Reshaping a minibinder against the phage-like element PBSX protein xkdN

The surface this binder covers on xkdN, from Monoglobus pectinilyticus, is mostly helical, with a hydrophobic patch bordered by polar side chains and a short strand to one side. The binder has 92 residues and three helices. Structures and outcomes alike come from computation, and no affinity has been measured.

Target sequence: MGTLKGFLNPKKVENIKFVVSNRFVDDDGNPLEWELRALSAKESELLQTDCMIKKASSRRGVSSLDLDAALYTKKMMAKCVVKPDLNEIDIQDAYGVSCAEDVLGNMLTSGEYTALSNKLLDVNGFNEIFEDEVKEAKN

Starting binder: SRVRELLPRVLRRLARQIIRRIARGEEEELDDEALQRLARRVIRQEVREAVDDDDEREELESALNNQLGMIVFALSNFVPAVRALYRERRRQ

Folding the sequences together gives this model.
């Protein structure tokens, strides 16, 4: 029964700190640490629902739902960034956008965006399986 | 649950197929649409191998496809890494 209690009252998952770029510094010139988190399974499912698009060519035809994977990625990455807070109006205005998911594309260089994307794959727990398969392929 | 059991199998099969295609030089169209189609196909394959009941198959496919966005995100990061690995091997 103590085991069940542990599942009911888990320790909070701590955010992951990561320096995306040395271009963002504090008042002392030290690189700012970003704070990143994983999405829960429920958050991922709800976000996916928001990113489904209809492929209907006419109103009389049966439409199919496809995932807008590019939109999903933008929104998923934005939700995973806890600090800086991309939902703040000030940061959206600074980078000339009107929603959180568009900030990163104007804020980061292509290389910085890729580094963040790879880090978020790791944070969300997907990297281990792929690394294992690369190792098996090298052998 | 069976979703928790099958998702790692789906990811592993996807990784192996992508690695093989890149190693053979057959990877010219691994864009997001192609990755999405591949992921849906592998999900169907794994579900059909795991259960025989049509209603259970439909439920499991739906549940796994609810993770499609995160799966495609993972694959879109994986493909360039594998391409870089095999590009370096060709120079050596």
């Amino acid at each position: 029964m103590g085991t069940l209690k542990g599942f009911l009252n888990p320790k909070k998952v701590e955010n992951i700190k990561f320096v995306v770029s040395n271009r963002f510094v504090d008042d002392d010139g030290n690189p700012l640490e970003w704070e990143l988190r994983a999405l829960s399974a429920k958050e991922s499912e709800l976000l996916q629902t928001d990113c489904m698009i209809k492929k209907a060519s006419s109103r009389r035809g049966v439409s199919s739902l496809d995932l807008d994977a590019a939109l999903y990625t933008k929104k998923m990455m934005a939700k995973c960034v806890v600090k800086p807070d991309l939902n703040e109006i000030d940061i959206q205005d600074a980078y000339g956008v009107s929603c959180a998911e568009d900030v990163l594309g104007n804020m980061l260089t292509s290389g910085e965006y890729t580094a963040l994307s790879n880090k978020l794959l790791d944070v969300n727990g997907f990297n281990e399986i792929f690394e294992d398969e690369v190792k098996e392929a090298k052998n | 649950s069976r979703v928790r059991e099958l998702l790692p199998r789906v990811l592993r099969r996807l990784a192996r197929q992508i690695i093989r295609r890149i190693a053979r030089g057959e990877e010219e169209e691994l864009d997001d649409e192609a990755l999405q189609r591949l992921a849906r196909r592998v999900i169907r394959q794994e579900v059909r191998e795991a259960v025989d009941d049509d209603d259970e198959r439909e439920e499991l496919e739906s549940a796994l496809n609810n993770q499609l966005g995160m799966i495609v995100f993972a694959l879109s990061n994986f493909v360039p890494a594998v391409r870089a690995l095999y590009r370096e091997r060709r120079r050596q």

At the outset, binder helices 1 and 3 share the target's Phe126 and Phe130, while helix 2 meets the strand at target Leu67. Each variant is compared with the parent, the best design so far. Replaced residues always belong to the binder, and the partners they touch belong to the target.

Variant 1. Does Asp54Pro/Phe78Lys/Arg89Asn improve predicted affinity? All lie in helix 3, where Asp54 has no stable partner, Phe78 rests on target Phe130 and Val134, and Arg89 on Lys138. Result: No, predicted affinity is steady, and the parent stays. Lys78 packs against target Leu121 and Phe130, hydrogen-bonds to Asn127 and forms a salt bridge with Glu131. These polar contacts may make up for the lost ring. Pro54 and Asn89 have no lasting contacts.

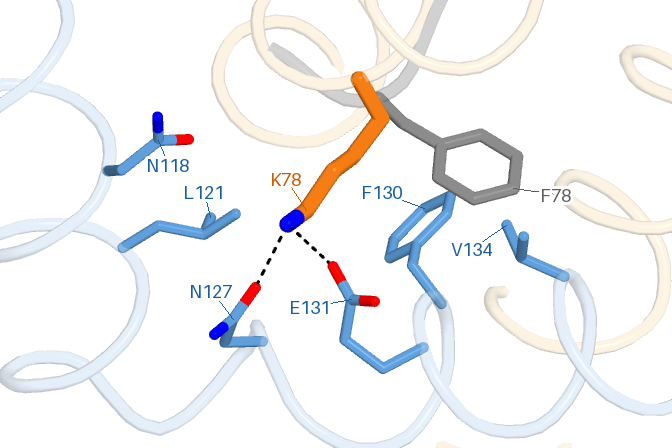
Phe78Lys, with the old side chain in gray, the new one in orange and target residues, including Asn127, Phe130 and Glu131, in blue. Here and below, any dashes link polar atoms that lie close in one sampled model; the text goes by what most predictions agree on, which may be fewer bonds.

Variant 2. Should we expect Ile18Val/Asn65Gln/Ala84Pro to leave binding intact, or change it? Ile18 in helix 1 and Ala84 in helix 3 lack steady partners, while the backbone of Asn65 hydrogen-bonds to target Gln48. Result: Leave it intact, by prediction, so the parent stays. Gln65 keeps that bond, which needs no particular side chain, and the other replacements remain off the interface.

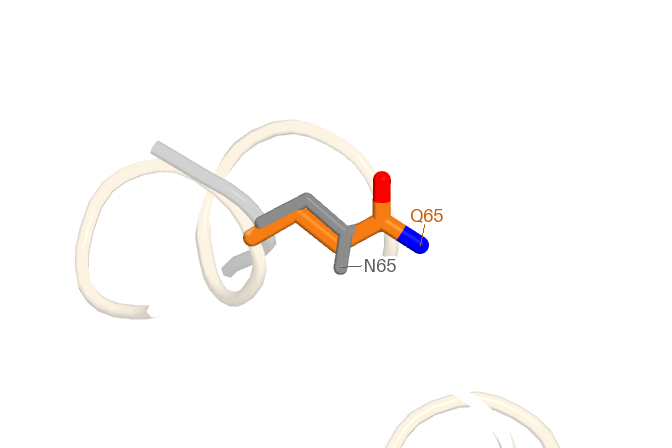
Asn65Gln, with no target residue near enough to draw.

Variant 3. Does Arg16Phe/Ala74Gln enhance binding? Arg16 in helix 1 forms a salt bridge with target Glu133, and Ala74 in helix 3 sits against Phe126 and Phe130. Result: No, it greatly reduces predicted binding and is discarded. Phe16 loses Glu133. Gln74 additionally reaches target Leu121, but a larger, polar side chain probably fits poorly among these hydrophobic groups. Either replacement could be responsible.

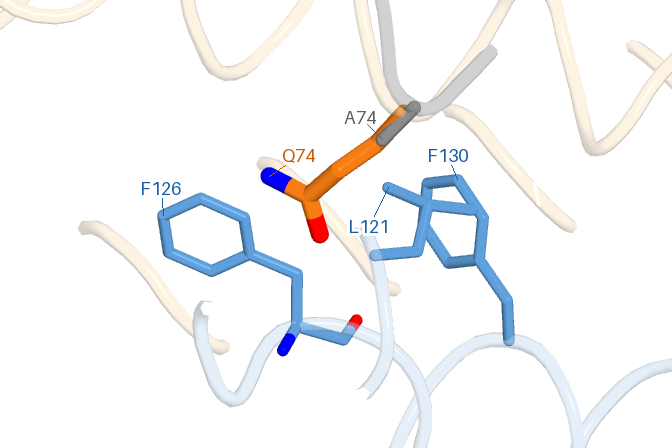
Ala74Gln beside target Leu121, Phe126 and Phe130.

Variant 4. Imagine the parent with Glu26Gln/Phe78Lys/Arg89Leu. How would its affinity compare? Glu26 is a loop residue without a steady partner, Phe78 touches target Phe130 and Val134, and Arg89 touches Lys138. Result: Predicted affinity is comparable, and the parent stays. Lys78 again finds target Asn127 and Glu131, while Gln26 and Leu89 hold no contact. Arg89's packing appears dispensable.

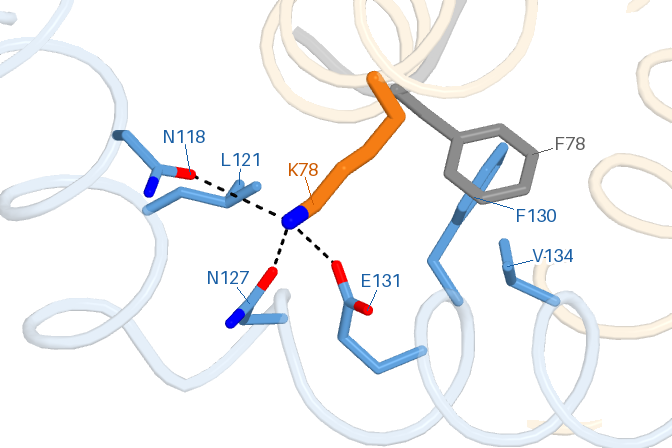
Phe78Lys with target Leu121, Asn127, Phe130 and Glu131.

Variant 5. Should Phe78Lys/Leu85Ile bind worse than the parent? Phe78 covers target Phe130 and Val134, and Leu85, farther along helix 3, leans on Lys138. Result: No, it should bind about the same, and the parent stays. Ile85 keeps the contact with target Lys138, as suits a similar hydrophobic side chain, and Lys78 repeats its polar pairings.

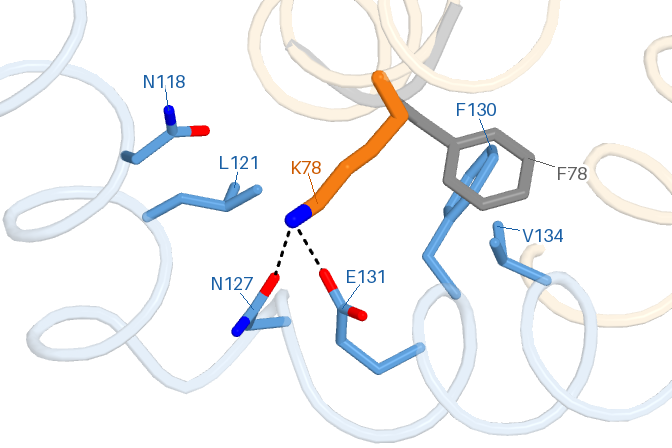
Phe78Lys near target Asn127, Phe130 and Glu131.

Variant 6. Does Arg12Asn/Phe78Tyr outperform the parent? Arg12 in helix 1 forms a salt bridge with target Glu133, and Phe78 packs on Phe130 and Val134. Result: No, it is predicted to underperform and is dropped. Asn12 still touches target Glu133 but has no charge to pair with it. Tyr78 contacts Leu121 and Phe130, giving up Val134 without gaining lysine's polar bonds. Both changes may contribute.

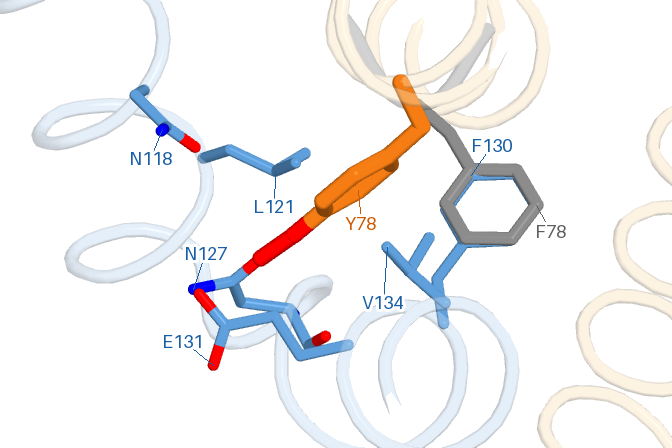
Phe78Tyr with target Leu121, Phe130 and Val134.

Variant 7. Does Arg12Lys/Phe78Met improve affinity? Arg12 pairs with target Glu133, and Phe78 lies against Phe130 and Val134. Result: No, predicted affinity holds steady, so the parent stays. Lys12 touches target Glu133 without a salt bridge, and Met78 retains only Phe130. That particular bridge therefore seems optional, though a positive charge near this acidic stretch may still help.

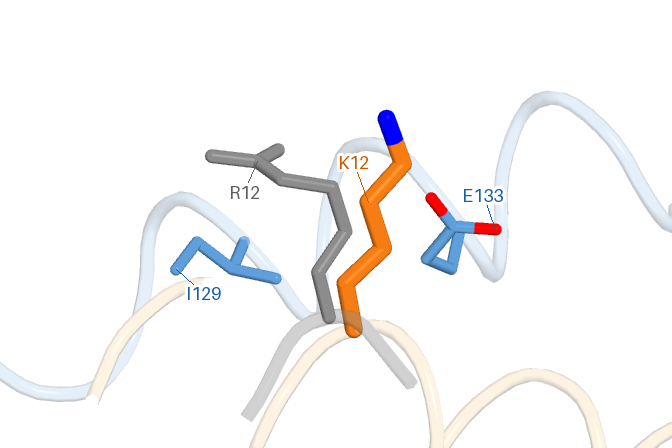
Arg12Lys beside target Ile129 and Glu133.

Variant 8. Would Asn65Gln/Asn66Gly/Tyr86Phe preserve binding, or change it? In helix 3, Asn65 bonds through its backbone to target Gln48, Asn66 packs against Glu45, and Tyr86 grazes Ala137. Result: Preserve it, in the model, and the parent stays. The backbone bond survives, Gly66 only brushes the target and Phe86 has no steady partner. Binder Gln67 gains a hydrogen bond to the backbone of target Ala41, possibly compensating.

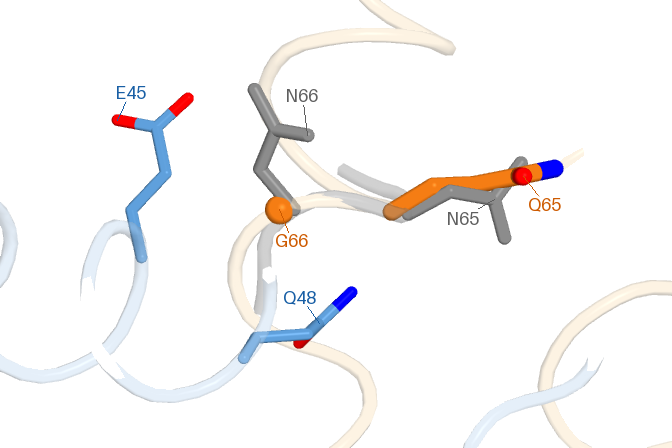
Asn66Gly and Asn65Gln with target Glu45 and Gln48.

Variant 9. Does Gln67Thr/Phe78Arg enhance binding? Gln67 in helix 3 hydrogen-bonds to target Glu45, and Phe78 rests on Phe130 and Val134. Result: No, it reduces predicted binding and is set aside. The shorter Thr67 loses its bond and merely skims target Gln48. Arg78 packs on Leu121 and Phe130, bonds to Asn118 and pairs with Glu131. Since lysine is tolerated here, suspicion falls on Thr67 or on arginine's bulkier tip.

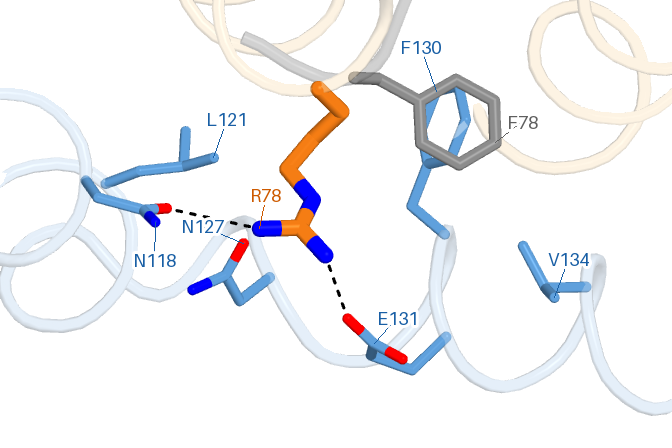
Phe78Arg with target Asn118, Leu121, Phe130 and Glu131.

Variant 10. Picture the parent with Asp32Leu/Gln36Ser/Gly69Met. How would its affinity compare? In helix 2, Asp32 touches target Ala69, and Gln36 packs on Leu67 and hydrogen-bonds to its backbone. Gly69 in helix 3 makes a backbone bond to target Gln48. Result: Predicted affinity is lower, and the parent stays. Leu32 adds target Ala70, and Met69 keeps its bond while packing on Gln48, Leu67, Ala69 and Tyr72. Ser36, however, loses the strand. That loss, or crowding by methionine, may outweigh the extra packing.

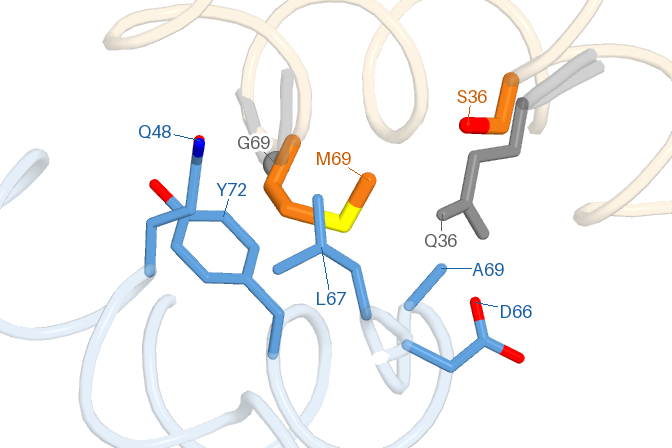
Gly69Met and Gln36Ser with target Gln48, Leu67, Ala69 and Tyr72.

Variant 11. Should Ala74Gln/Arg89Tyr bind worse than the parent? Ala74 faces target Phe126 and Phe130, and Arg89 touches Lys138. Result: Yes, it is predicted to bind far worse and is rejected. Gln74 again presses against target Leu121 and both rings, and binder Leu11 again loses target Phe126. Tyr89 scarcely reaches Lys138. Position 89 has tolerated other replacements, so Gln74, shared with variant 3, is the likely cause, although it is never tested alone.

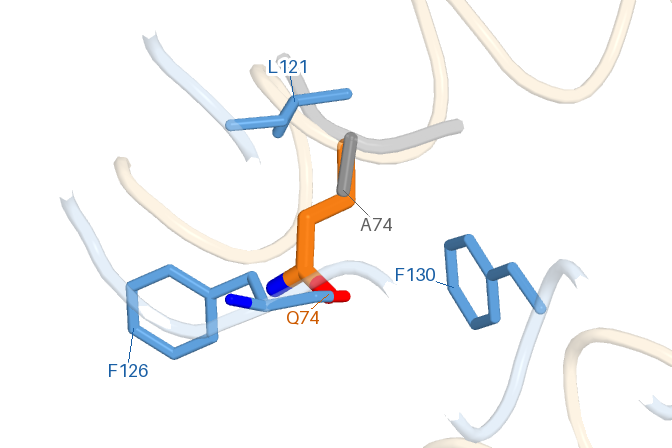
Ala74Gln among target Leu121, Phe126 and Phe130.

Variant 12. Does Pro8Gln/Arg40Tyr/Leu85Thr outperform the parent? Pro8 in helix 1 grazes target Ile129, Arg40 in helix 2 skims Met52 and the strand, and Leu85 packs on Lys138. Result: No, they are predicted to perform alike, and the parent stays. Gln8 settles against target Ile129, Tyr40 remains marginal and Thr85 keeps Lys138. These peripheral positions seem accommodating.

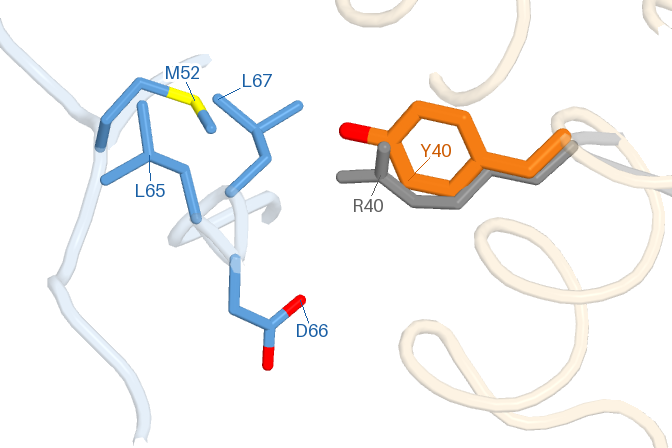
Arg40Tyr near target Met52, Leu65, Asp66 and Leu67.

Variant 13. Does Glu33Arg/Asn77Val/Phe78Lys improve affinity? Glu33 in helix 2 has no stable partner, Asn77 in helix 3 hydrogen-bonds to target Ser117, and Phe78 packs on Phe130 and Val134. Result: Yes, predicted affinity improves, and all three replacements enter the new parent. Arg33 forms a salt bridge with target Asp66, despite the like charge of nearby Lys55. Val77 trades the hydrogen bond for packing on Asn118 and Leu121, and Lys78 pairs with Asn127 and Glu131. Earlier Lys78 variants bring no gain, which points to Val77, Arg33 or the combination.

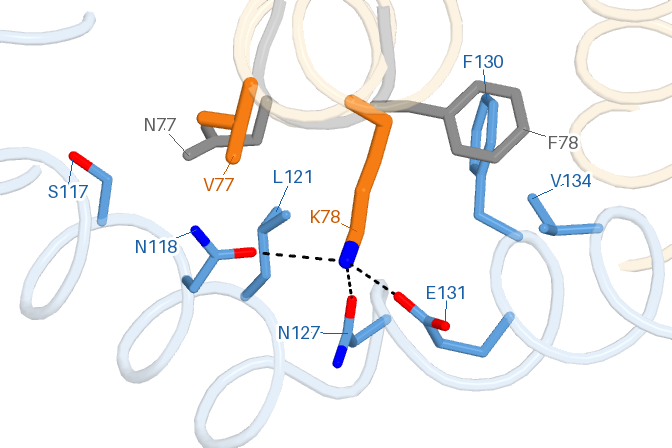
Phe78Lys and Asn77Val with target Ser117, Asn118, Leu121, Asn127 and Glu131.

Variant 14. Should we expect Arg12Leu/Lys78Met/Arg89Glu to leave binding intact, or change it? Arg12 pairs with target Glu133. Lys78 bonds to Asn127 and Glu131 while packing on Leu121 and Phe130, and Arg89 now only brushes Ala137 and Lys138. Result: Change it, for the worse by prediction, so the parent stays. Leu12 still touches target Glu133, Met78 keeps only Phe130, and Glu89 hardly meets Lys138. Removing positive charges beside an acidic target helix plausibly explains the drop.

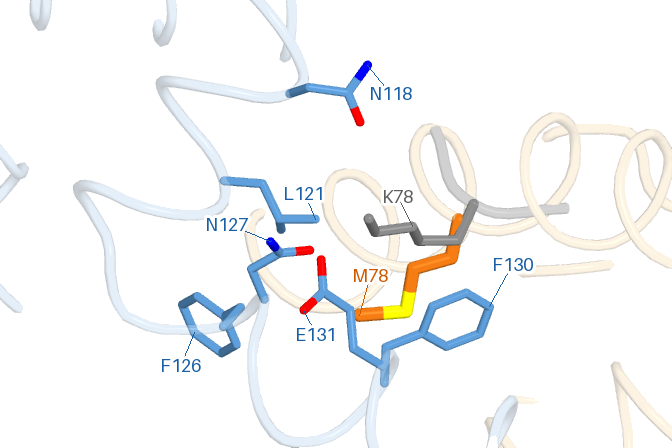
Lys78Met with target Leu121, Asn127, Phe130 and Glu131.

Variant 15. Does Glu56Ile/Asn65Leu enhance binding? Both sit in helix 3, where Glu56 lacks a steady partner and Asn65 makes its backbone bond to target Gln48. Result: Yes, it enhances predicted binding and becomes the parent. Neither replacement adds a contact. Elsewhere, binder Arg12 gains target Ile129 and a salt bridge with Asp132, and binder Ala74 regains Phe130, while binder Leu7 and Leu11 lose Phe126. Leucine favors helices more than asparagine does, which may help, but the local contacts do not explain the gain.

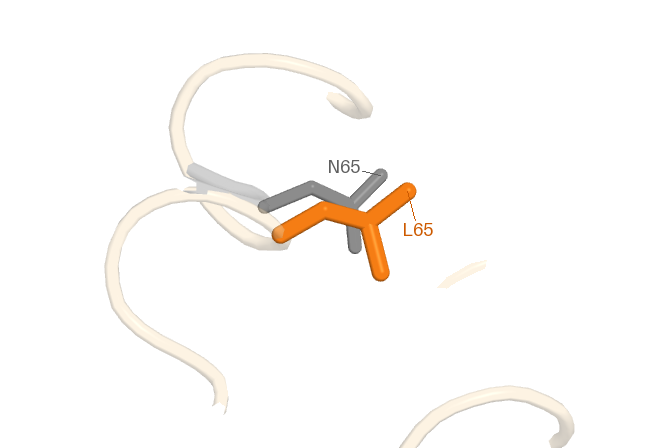
Asn65Leu, with no target residue close enough to show.

Variant 16. Imagine the parent with Leu11Phe/Leu85Ile. How would its affinity compare? Leu11 in helix 1 packs on target Ile129, and Leu85 on Ala137 and Lys138. Result: Predicted affinity is lower, and the variant is dropped. Phe11 adds target Phe126, but binder Arg12 loses Ile129 and Asp132, and Ile85 keeps only Lys138. Since Ile85 is tolerated in variant 5, the larger ring may be nudging helix 1 out of position.

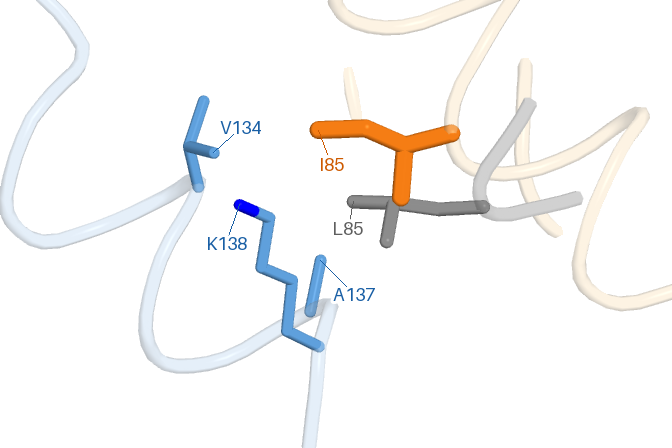
Leu85Ile beside target Val134, Ala137 and Lys138.

Variant 17. Should Glu28Asp/Val82Ile/Leu85Ile bind worse than the parent? Glu28 lies in a loop without a steady partner. In helix 3, Val82 touches target Val134, and Leu85 touches Ala137 and Lys138. Result: No, it should bind better, and it becomes the parent. Asp28 stays clear of the target, Ile82 keeps Val134, and Ile85 now spans Val134, Ala137 and Lys138. The isoleucines may fit this surface better together, since Ile85 brings no gain in its other combinations.

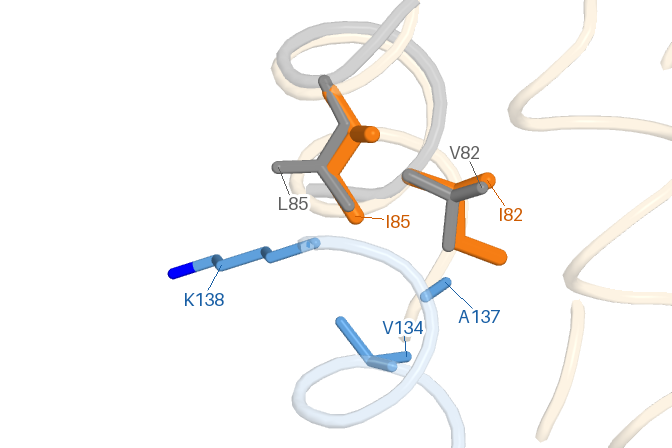
Leu85Ile and Val82Ile with target Val134, Ala137 and Lys138.

Variant 18. Does Arg4Ala/Gln36Val/Val77Ala outperform the parent? Arg4 in helix 1 has no stable partner, Gln36 bonds to the backbone of target Leu67, and Val77 packs on Ser117, Asn118 and Leu121. Result: No, it is predicted to fall far short and is rejected. Ala4 makes no contact, and Val36, whose side chain cannot hydrogen-bond, only grazes the strand. Ala77 keeps target Ser117 and gains a backbone bond to Asn118 but loses Leu121. Weakening two separate anchors probably accounts for the large loss.

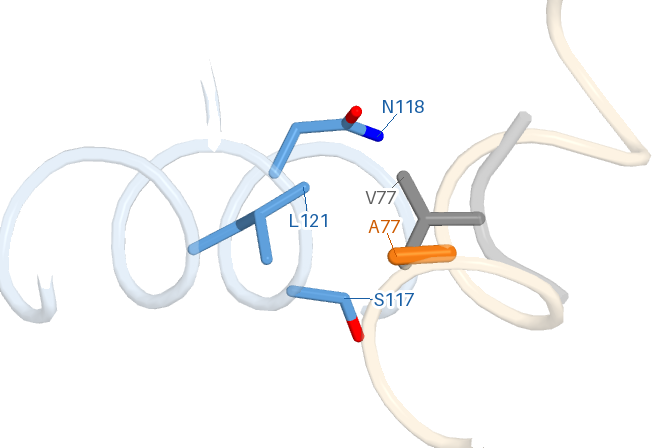
Val77Ala with target Ser117, Asn118 and Leu121.

The best design overall is variant 17, carrying Glu28Asp/Glu33Arg/Glu56Ile/Asn65Leu/Asn77Val/Phe78Lys/Val82Ile/Leu85Ile. It is predicted to bind far better than the starting binder, with a confidently modelled interface.

Final binder: SRVRELLPRVLRRLARQIIRRIARGEEDELDDRALQRLARRVIRQEVREAVDDDDIREELESALLNQLGMIVFALSVKVPAIRAIYRERRRQ

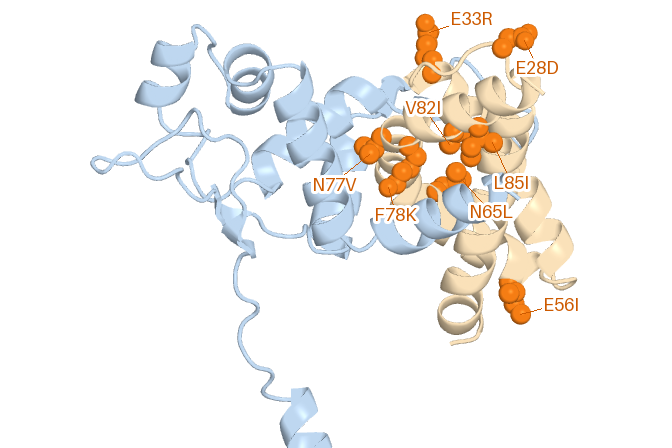
The final complex, with the target in pale blue, the binder in pale orange and side chains that differ from the start as orange spheres.

The predictions favor a hydrophobic face on binder helix 3. Met70, Phe73 and Leu75, none of them varied here, cover target Met76, Leu121, Phe126 and Phe130 between them. Alongside them, the favored side chains are a small alanine at 74, valine at 77 against target Leu121, and isoleucines at 82 and 85 over target Val134.

Around this core, the predictions favor positive side chains at binder positions 12, 16 and 78, facing the target's Glu131, Asp132 and Glu133, and Gln36 bonded to the backbone of target Leu67. Binder residues 65, 68 and 69 hold target Gln48 through their backbones. Arg33 is carried along, but its salt bridge is not a steady feature of the final model.

The changes to avoid, with the caution that each is tested alongside others, are glutamine at binder position 74 above all, shorter side chains at 36, alanine at 77, an uncharged residue at 12 and a bulky ring at 11.